# Reading a minibinder interface on an aldolase

A methionine at the end of a target helix offers a binder both an oily side chain to lean on and a backbone to hydrogen-bond with. It belongs to 2,4-dihydroxyhept-2-ene-1,7-dioic acid aldolase from Gammaproteobacteria, shown here as what may be a single domain.

Target: MFQAQTTVQAQKADKYIKTLAKHFSKKVTVENNEGVSKIIFSMGTCKMTLNNDTISLHCESSHQDGLEVVKDIISSHLIMLKELRSISIEWQDEMLIKD

Starting minibinder, 94 residues: QFRLRDLDEELDADELLVVFAYFIRLMERKVKAAGGGDDDDDDDDDDDDDFVFSAKGRLRLAKSIFARIYLMSRRTGRKWTGKEVEEVYRAVAV

This is the structural model for those sequences.
């Protein structure tokens, strides 16, 4: 299992996470469960969690290439948000060996 | 002729290039139909004013993501299914 995590900070983080979840729900499957929105692609997933002014993003895929695509899709949409247009998004990648 | 009827079909790098070229033509037609506008002016938005969607911007990002998938497939030989590439298209197209 390949994983990547990042956080972004925005004063409108609450609004932004809702906007992203709404946008993706028109395109792909999104599951909303108690403050967590999970975007489900065929090649991987991204979970979005709100914590005050912080959006935590956790991407997973069973394939390295799938993870990179999910990260690209999410990063490209994050920078479309007004407060985040100029940020540089840094992902922390991990490979977890499945037991 | 369009060939995404079998979503389980695996596509090699050459097939991905063809499919992505087709997706790009579809998006270019939509951008041209909207007056070729960068949506710094206006685009259809059922989202709010905090989400800057531009048809040209989305086309540029879509091309970048398609190129990444193509290059990964070319480099590694990994095949992508029609389902995967269609979902990528839906995620990045308007």
């Amino acid at each position: 299992m390949f994983q990547a995590q990042t956080t972004v900070q925005a004063q409108k983080a609450d609004k932004y996470i809702k906007t992203l979840a709404k946008h993706f729900s028109k395109k792909v499957t999104v599951e909303n469960n108690e403050g967590v929105s999970k975007i489900i692609f065929s090649m991987g997933t991204c979970k979005m969690t709100l914590n005050n002014d912080t959006i935590s993003l956790h991407c997973e895929s069973s394939h390295q290439d799938g993870l990179e695509v999910v990260k690209d899709i999410i990063s490209s949409h994050l920078i479309m948000l007004k407060e985040l247009r100029s940020i540089s998004i840094e992902w922390q990648d991990e490979m977890l060996i499945k037991d | 002729q369009f060939r995404l009827r079998d979503l389980d079909e695996e596509l090699d790098a050459d097939e991905l290039l063809v499919v992505f070229a087709y997706f790009i033509r579809l998006m270019e037609r939509k951008v041209k139909a909207a007056g070729g506008g960068d949506d710094d002016d206006d685009d259809d938005d059922d989202d709010d004013d905090d989400f800057v969607f531009s048809a040209k911007g989305r086309l540029r990002l879509a091309k970048s993501i398609f190129a990444r998938i193509y290059l990964m497939s070319r480099r590694t030989g990994r095949k992508w299914t029609g389902k995967e590439v269609e979902e990528v298209y839906r995620a990045v197209a308007v």

Every structure and every effect on binding here is computed, not measured.

That methionine is the target's M80. A binder loop runs past it, the binder's second helix lies along the target helix spanning D65 to M80, and its third helix reaches the target's S42 loop. Each design edits the reference, meaning the best binder so far.

## The second helix and its neighbouring loops

Problem: Would R58K, in the binder's second helix, strengthen its grip on the target?

Solution: No, predicted binding stays roughly where it was. Lysine, like arginine, puts a positive charge near the target's K27, so any repulsion remains. Binder L61 loses contact with target M80 at no evident cost.

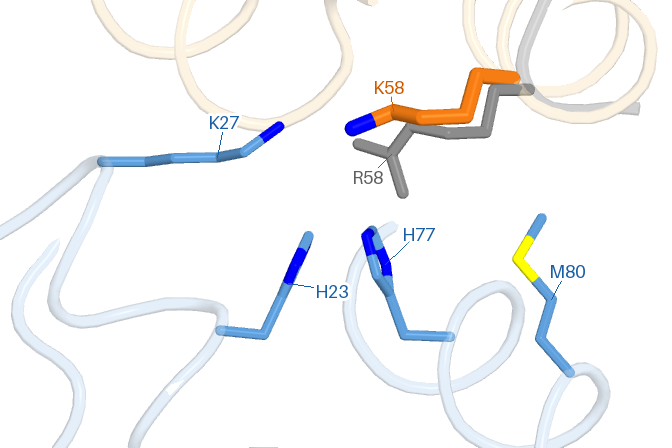
R58K, with the old side chain gray, the new one orange, and target H23, K27, H77 and M80 blue. Each close-up shows one of several predicted models, with close polar atoms joined by dashes; the text follows the consensus of the predictions, so the two can differ.

Problem: Do you think R58H pushes affinity up or down?

Solution: Down, by prediction. Histidine removes the like-charge pairing with target K27 but only grazes target M80. Since lysine is tolerated, a long, positive side chain may be worth more here than relief from repulsion.

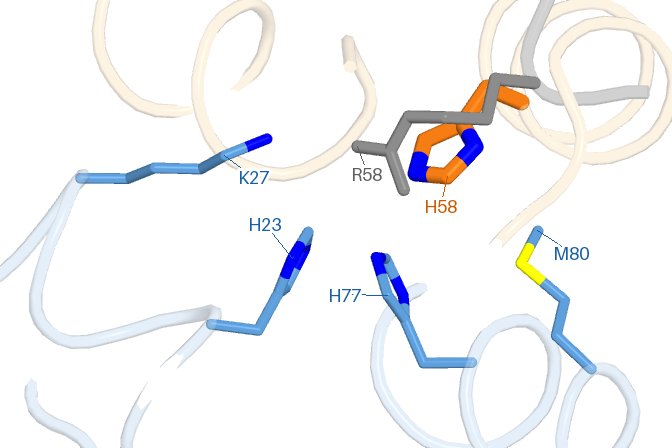
R58H beside target H23, K27, H77 and M80.

Problem: Is binding preserved with T76L, late in the same helix?

Solution: No, it is predicted to fall. Threonine brushes target D65, while leucine finds no lasting partner. So faint a contact hardly explains the loss.

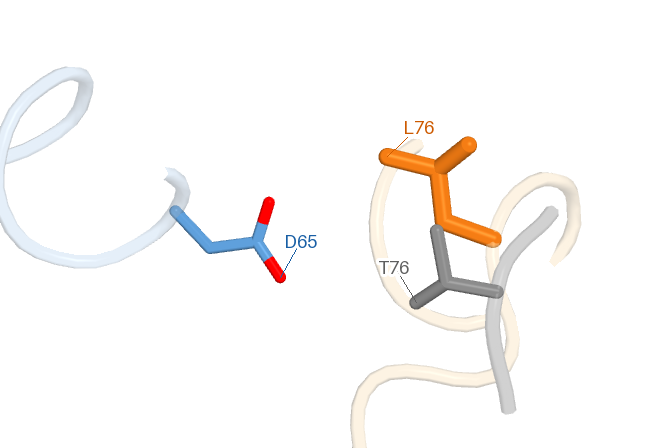
T76L with target D65.

Problem: State how R68K, midway along this helix, alters the interaction.

Solution: It leaves the modelled interaction essentially unaltered. Lysine keeps both the packing and the salt bridge with target D72, suggesting that either long, positive side chain can serve this acid.

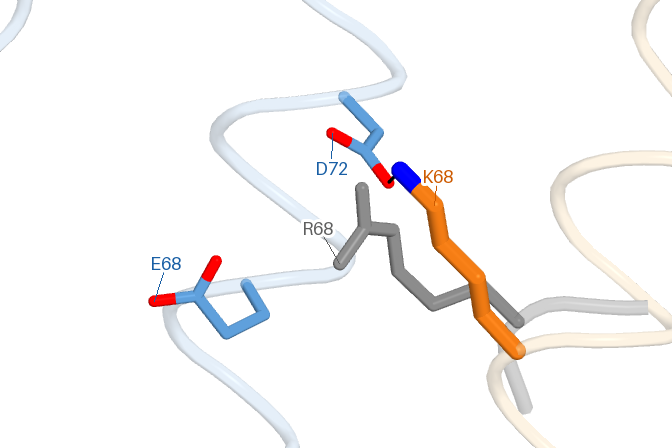
R68K with target E68 and D72.

Problem: Would F51L, in the loop before the helix, tighten the grip?

Solution: No, computed binding hardly moves. Leucine keeps target T19, M80 and L81 but gives up target L20 and H23, and binder V52 and L61 lose their contacts with target M80. Gains elsewhere may compensate: binder R68 forms a salt bridge with target E68, and binder E87 meets target F41.

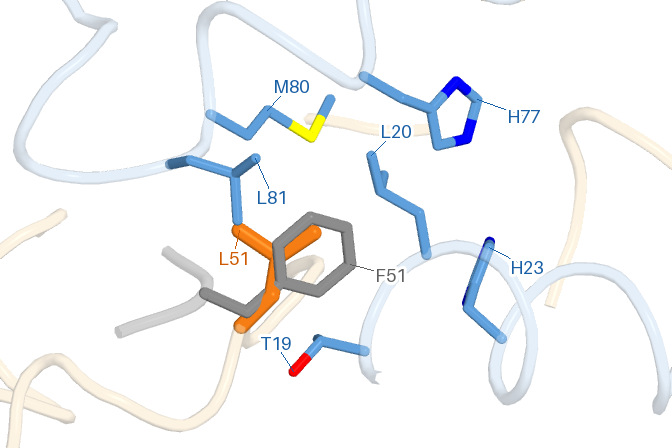
F51L among target T19, L20, H23, H77, M80 and L81.

Problem: Which way does R78K/E84K, editing the loop after the second helix and the third helix itself, move affinity?

Solution: The prediction is down. Binder R78 rests against target D65, and E84 against target S42, whereas the lysines only skim these residues. Looser packing is a plausible cause, but neither edit can be blamed alone.

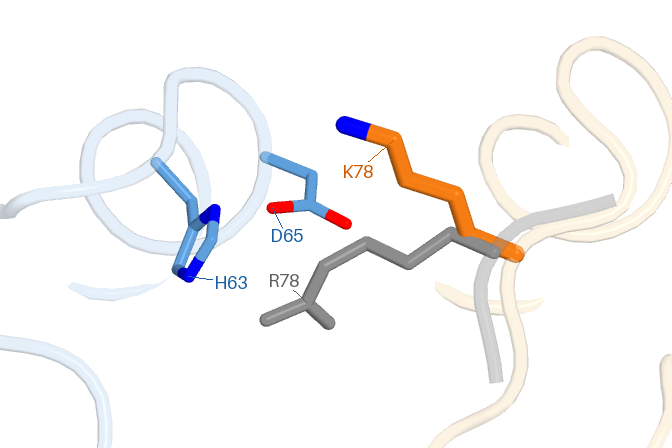
R78K with target H63 and D65.

Problem: Does the R58N/R78D variant preserve binding?

Solution: No, predicted binding is reduced, and the binder cannot be placed reliably enough to read its new contacts. Aspartate might repel target D65, where R78 rested, but the arginine near target K27 is removed too. The starting design remains the reference.

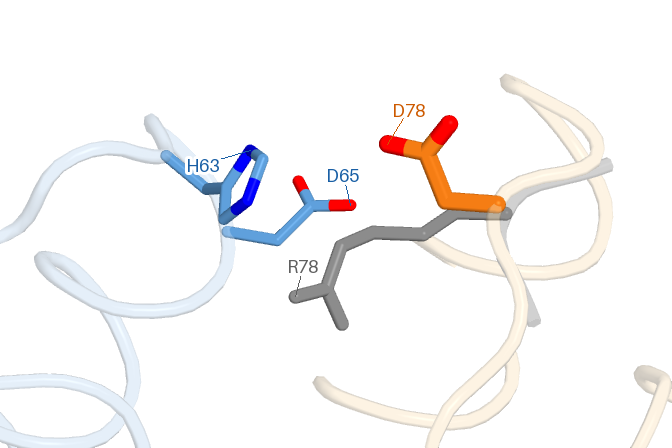
R78D with target H63 and D65.

## Around the target's S42 loop and central helix

Problem: How does E87D, in the binder's third helix, alter the interaction?

Solution: The predicted interaction is enhanced, and E87D enters the reference. Aspartate keeps glutamate's hydrogen bonds to the backbone and side chain of target S42, though it no longer packs there, and binder L61 leaves target M80. Perhaps the shorter acid makes the same bonds while giving up less freedom of motion.

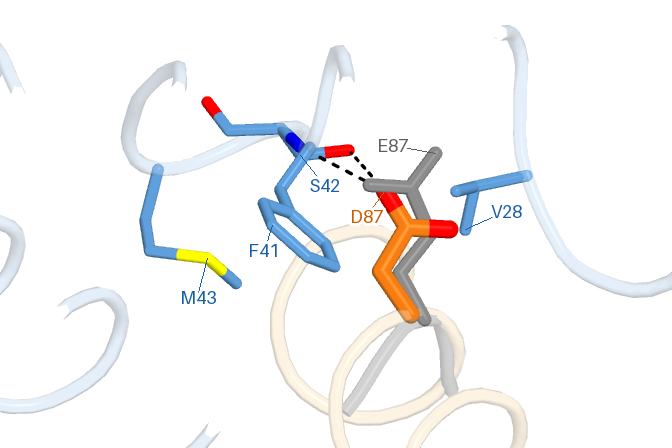
E87D with target V28, F41, S42 and M43.

Problem: Would D50E/E84I, in the loop before the second helix and in the third helix, strengthen the grip?

Solution: No, the modelled grip weakens. Binder E50 retains the salt bridge to target K12, packing on target Y16 and backbone bond to target K82, while I84 still meets target S42 and M43. Binder W80 loses target M43, yet R78 gains a salt bridge to target D65. These mixed changes give no clear cause.

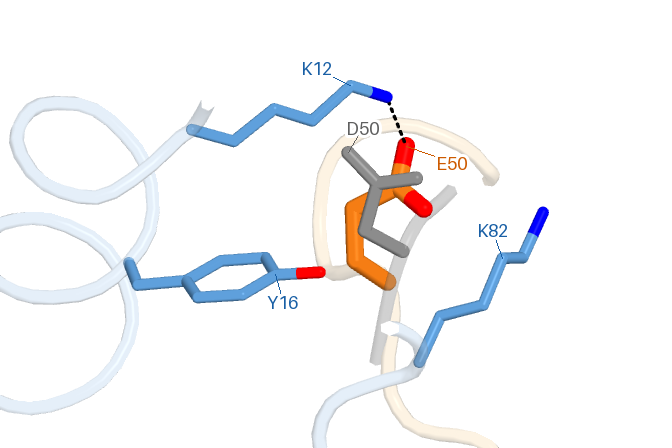
D50E with target K12, Y16 and K82.

Problem: What is your guess for R68S/E84G: affinity up or down?

Solution: Down, as computed. Serine trades the salt bridge and packing with target D72 for a hydrogen bond, and glycine scarcely reaches target S42 and M43. Either shortening could be responsible, and new contacts from binder R78 to target H63 and D65 evidently do not compensate.

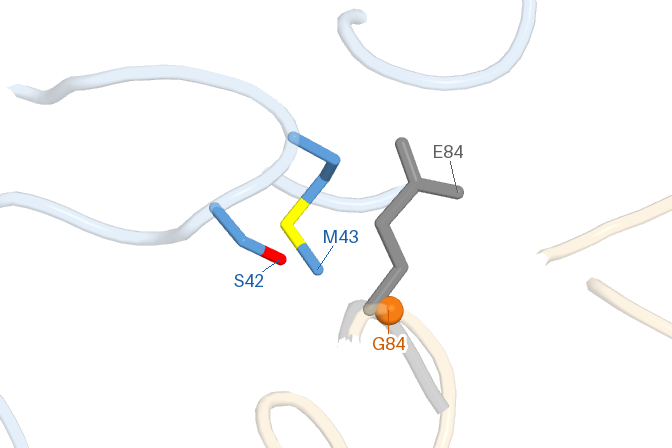
E84G with target S42 and M43.

Problem: Is binding preserved with E84D alone?

Solution: Yes, it is predicted to be essentially preserved. Aspartate stays against target M43 and exchanges packing on target S42 for a hydrogen bond. Binder D87 meanwhile loses a bond to that serine, so the acids may simply be trading a partner.

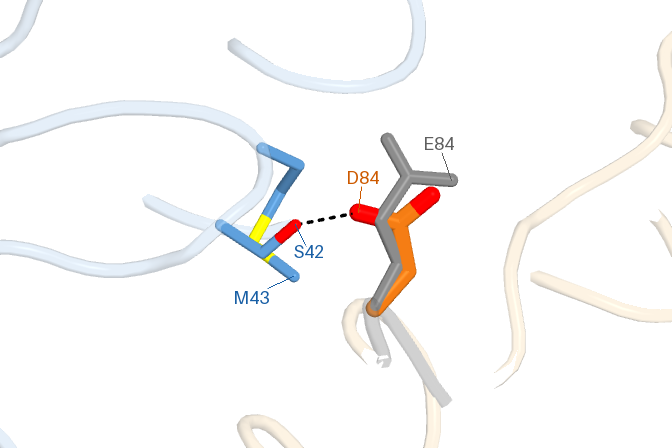
E84D with target S42 and M43.

Problem: State what I69M, in the second helix, does to the interaction.

Solution: The computed interaction is about the same. Both side chains cover target V69, which appears to accept either hydrophobic shape. Added contacts from binder M72 to target V69, and from binder W80 to target G66, bring no clear benefit.

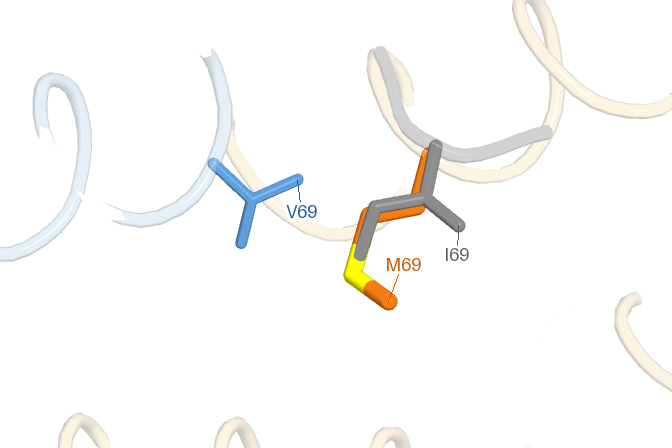
I69M with target V69.

Problem: Would A91T, in the third helix, give a firmer hold?

Solution: No, expected binding stays level. Threonine keeps the backbone hydrogen bond to target H77 and packs against target F24, V28 and F41 in place of I73. There seems to be room for a larger residue, with no reward for this one. The reference still carries only E87D.

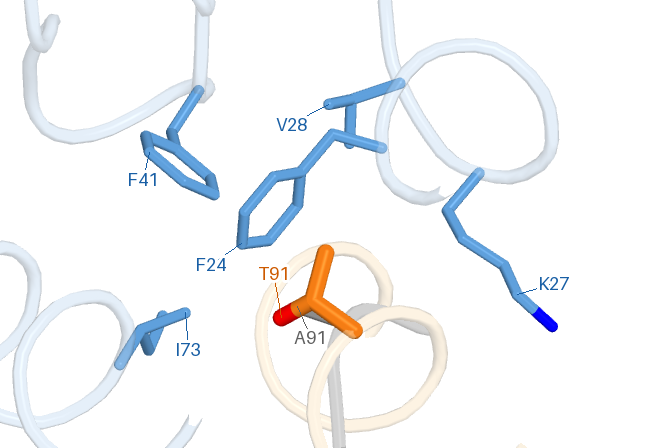
A91T among target F24, K27, V28, F41 and I73.

## The M80 patch and the interface edges

Problem: With D87 now in place, does F51L send affinity up or down?

Solution: Neither direction, the prediction suggests. In this reference, phenylalanine contacts target T19, M80 and L81, and leucine does likewise. An aromatic ring again looks dispensable on this largely oily patch.

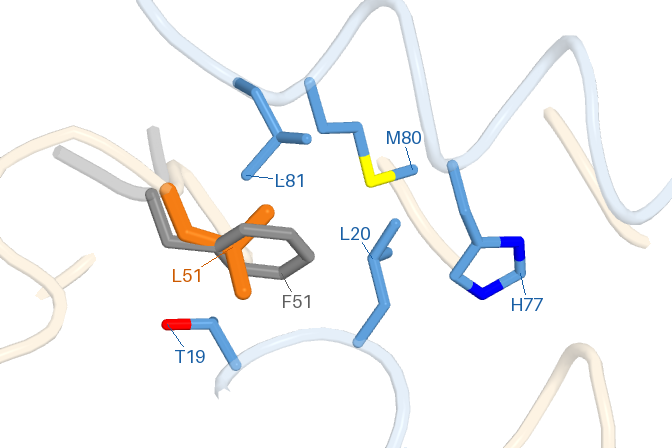
F51L among target T19, L20, H77, M80 and L81.

Problem: Is binding preserved with F53M/V94F, in that same loop and at the binder's C-terminus?

Solution: Preserved and improved, by prediction, so both edits join the reference. M53 keeps phenylalanine's contact with target M80 and adds target I79, which binder L61 now touches too. Position 94 has no stable target contact before or after. Flexible methionine may fit the patch better, but no design separates the two edits.

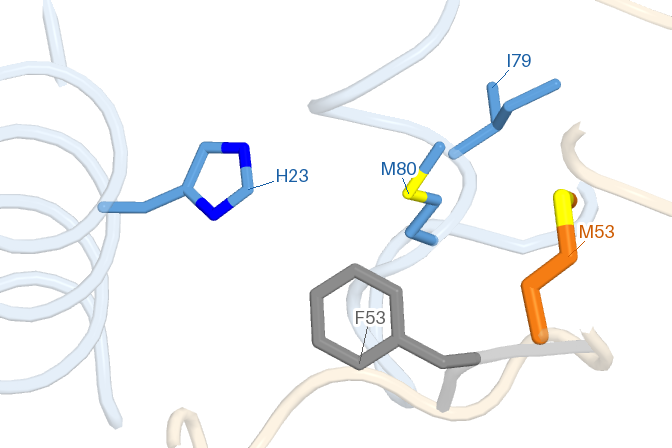
F53M with target H23, I79 and M80.

Problem: Describe how S64P, within the second helix, changes the interaction.

Solution: The predicted interaction is diminished. Neither residue keeps contact with the target, but proline lacks the backbone hydrogen that a helix needs and may distort it. Binder M53 loses target I79, although R68 gains target E68 and F94 gains target K27.

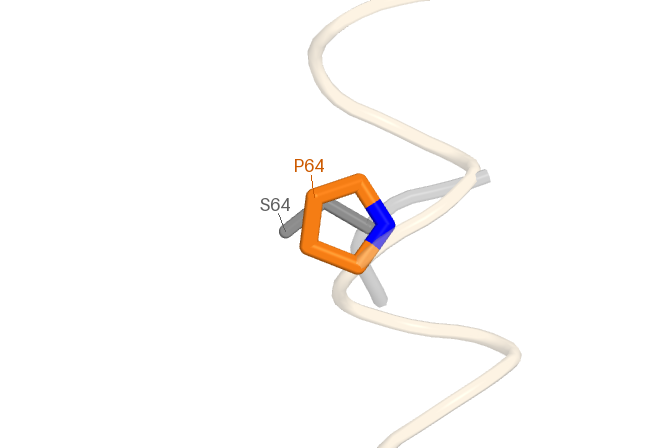
S64P, with no target residue close enough to be drawn.

Problem: Would R3L, near the binder's N-terminus, strengthen the grip?

Solution: No, modelled binding is little changed. Neither arginine nor leucine engages the target from this loop, which probably explains the indifference to charge.

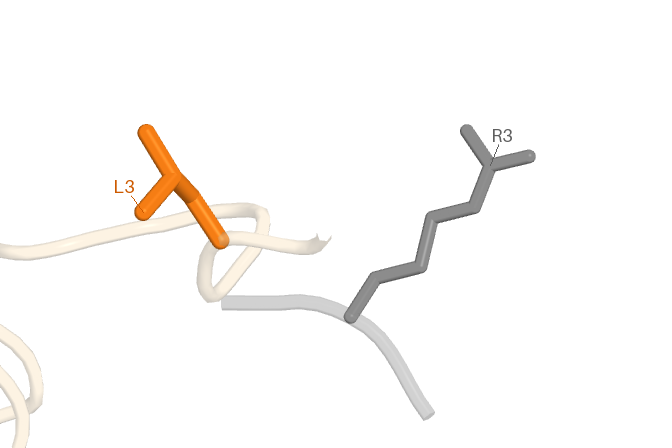
R3L, with the old binder laid onto the new pose and no target residue near enough to draw.

Problem: Would you expect E84M, in the third helix, to raise or lower affinity?

Solution: It raises predicted affinity, and the reference takes up E84M. Methionine lies against target S42 and M43, as glutamate did. Binder R78 gains packing and a hydrogen bond with target H63, and binder M72 reaches target E68. A flexible, uncharged chain may suit target M43. Whether any oily residue would do is unclear, since isoleucine appears only alongside D50E, in a design predicted to be weaker.

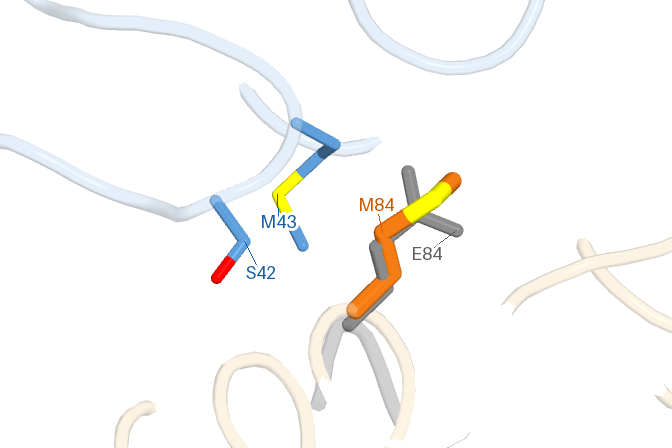
E84M with target S42 and M43.

## The whole interface

The best design carries F53M/E84M/E87D/V94F. It is predicted to bind far better than the start, and its interface is modelled with confidence.

Final binder: QFRLRDLDEELDADELLVVFAYFIRLMERKVKAAGGGDDDDDDDDDDDDDFVMSAKGRLRLAKSIFARIYLMSRRTGRKWTGKMVEDVYRAVAF

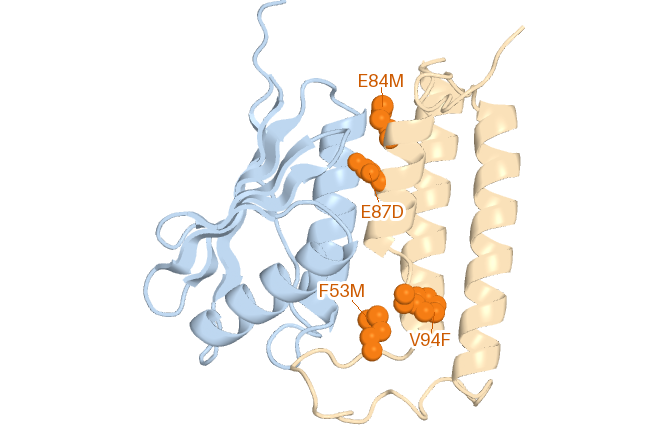
The final complex, with the target pale blue, the binder pale orange, and side chains that differ from the start as orange spheres.

Around the target's M80, the predictions favor a hydrophobic binder loop, with phenylalanine or leucine at 51 and methionine at 53, the latter tested only with F94. Backbone hydrogen bonds from binder D50 and V52 to target K82 and M80 hold that loop. Along the target's central helix, binder L61, I65 and W80 supply packing, though none is tested by an edit. Position 69 accepts isoleucine or methionine, and position 68 accepts arginine or lysine opposite target D72. At the target's S42 loop, the preference is for a short hydrogen-bonding acid at binder position 87 and methionine at 84.

The predictions also favor keeping arginine or lysine at binder position 58 and, less certainly, arginine at 78. They argue against histidine at 58, leucine at 76 and proline at 64, and against the pairs R78K/E84K, R58N/R78D, D50E/E84I and R68S/E84G, whose individual edits cannot be judged apart.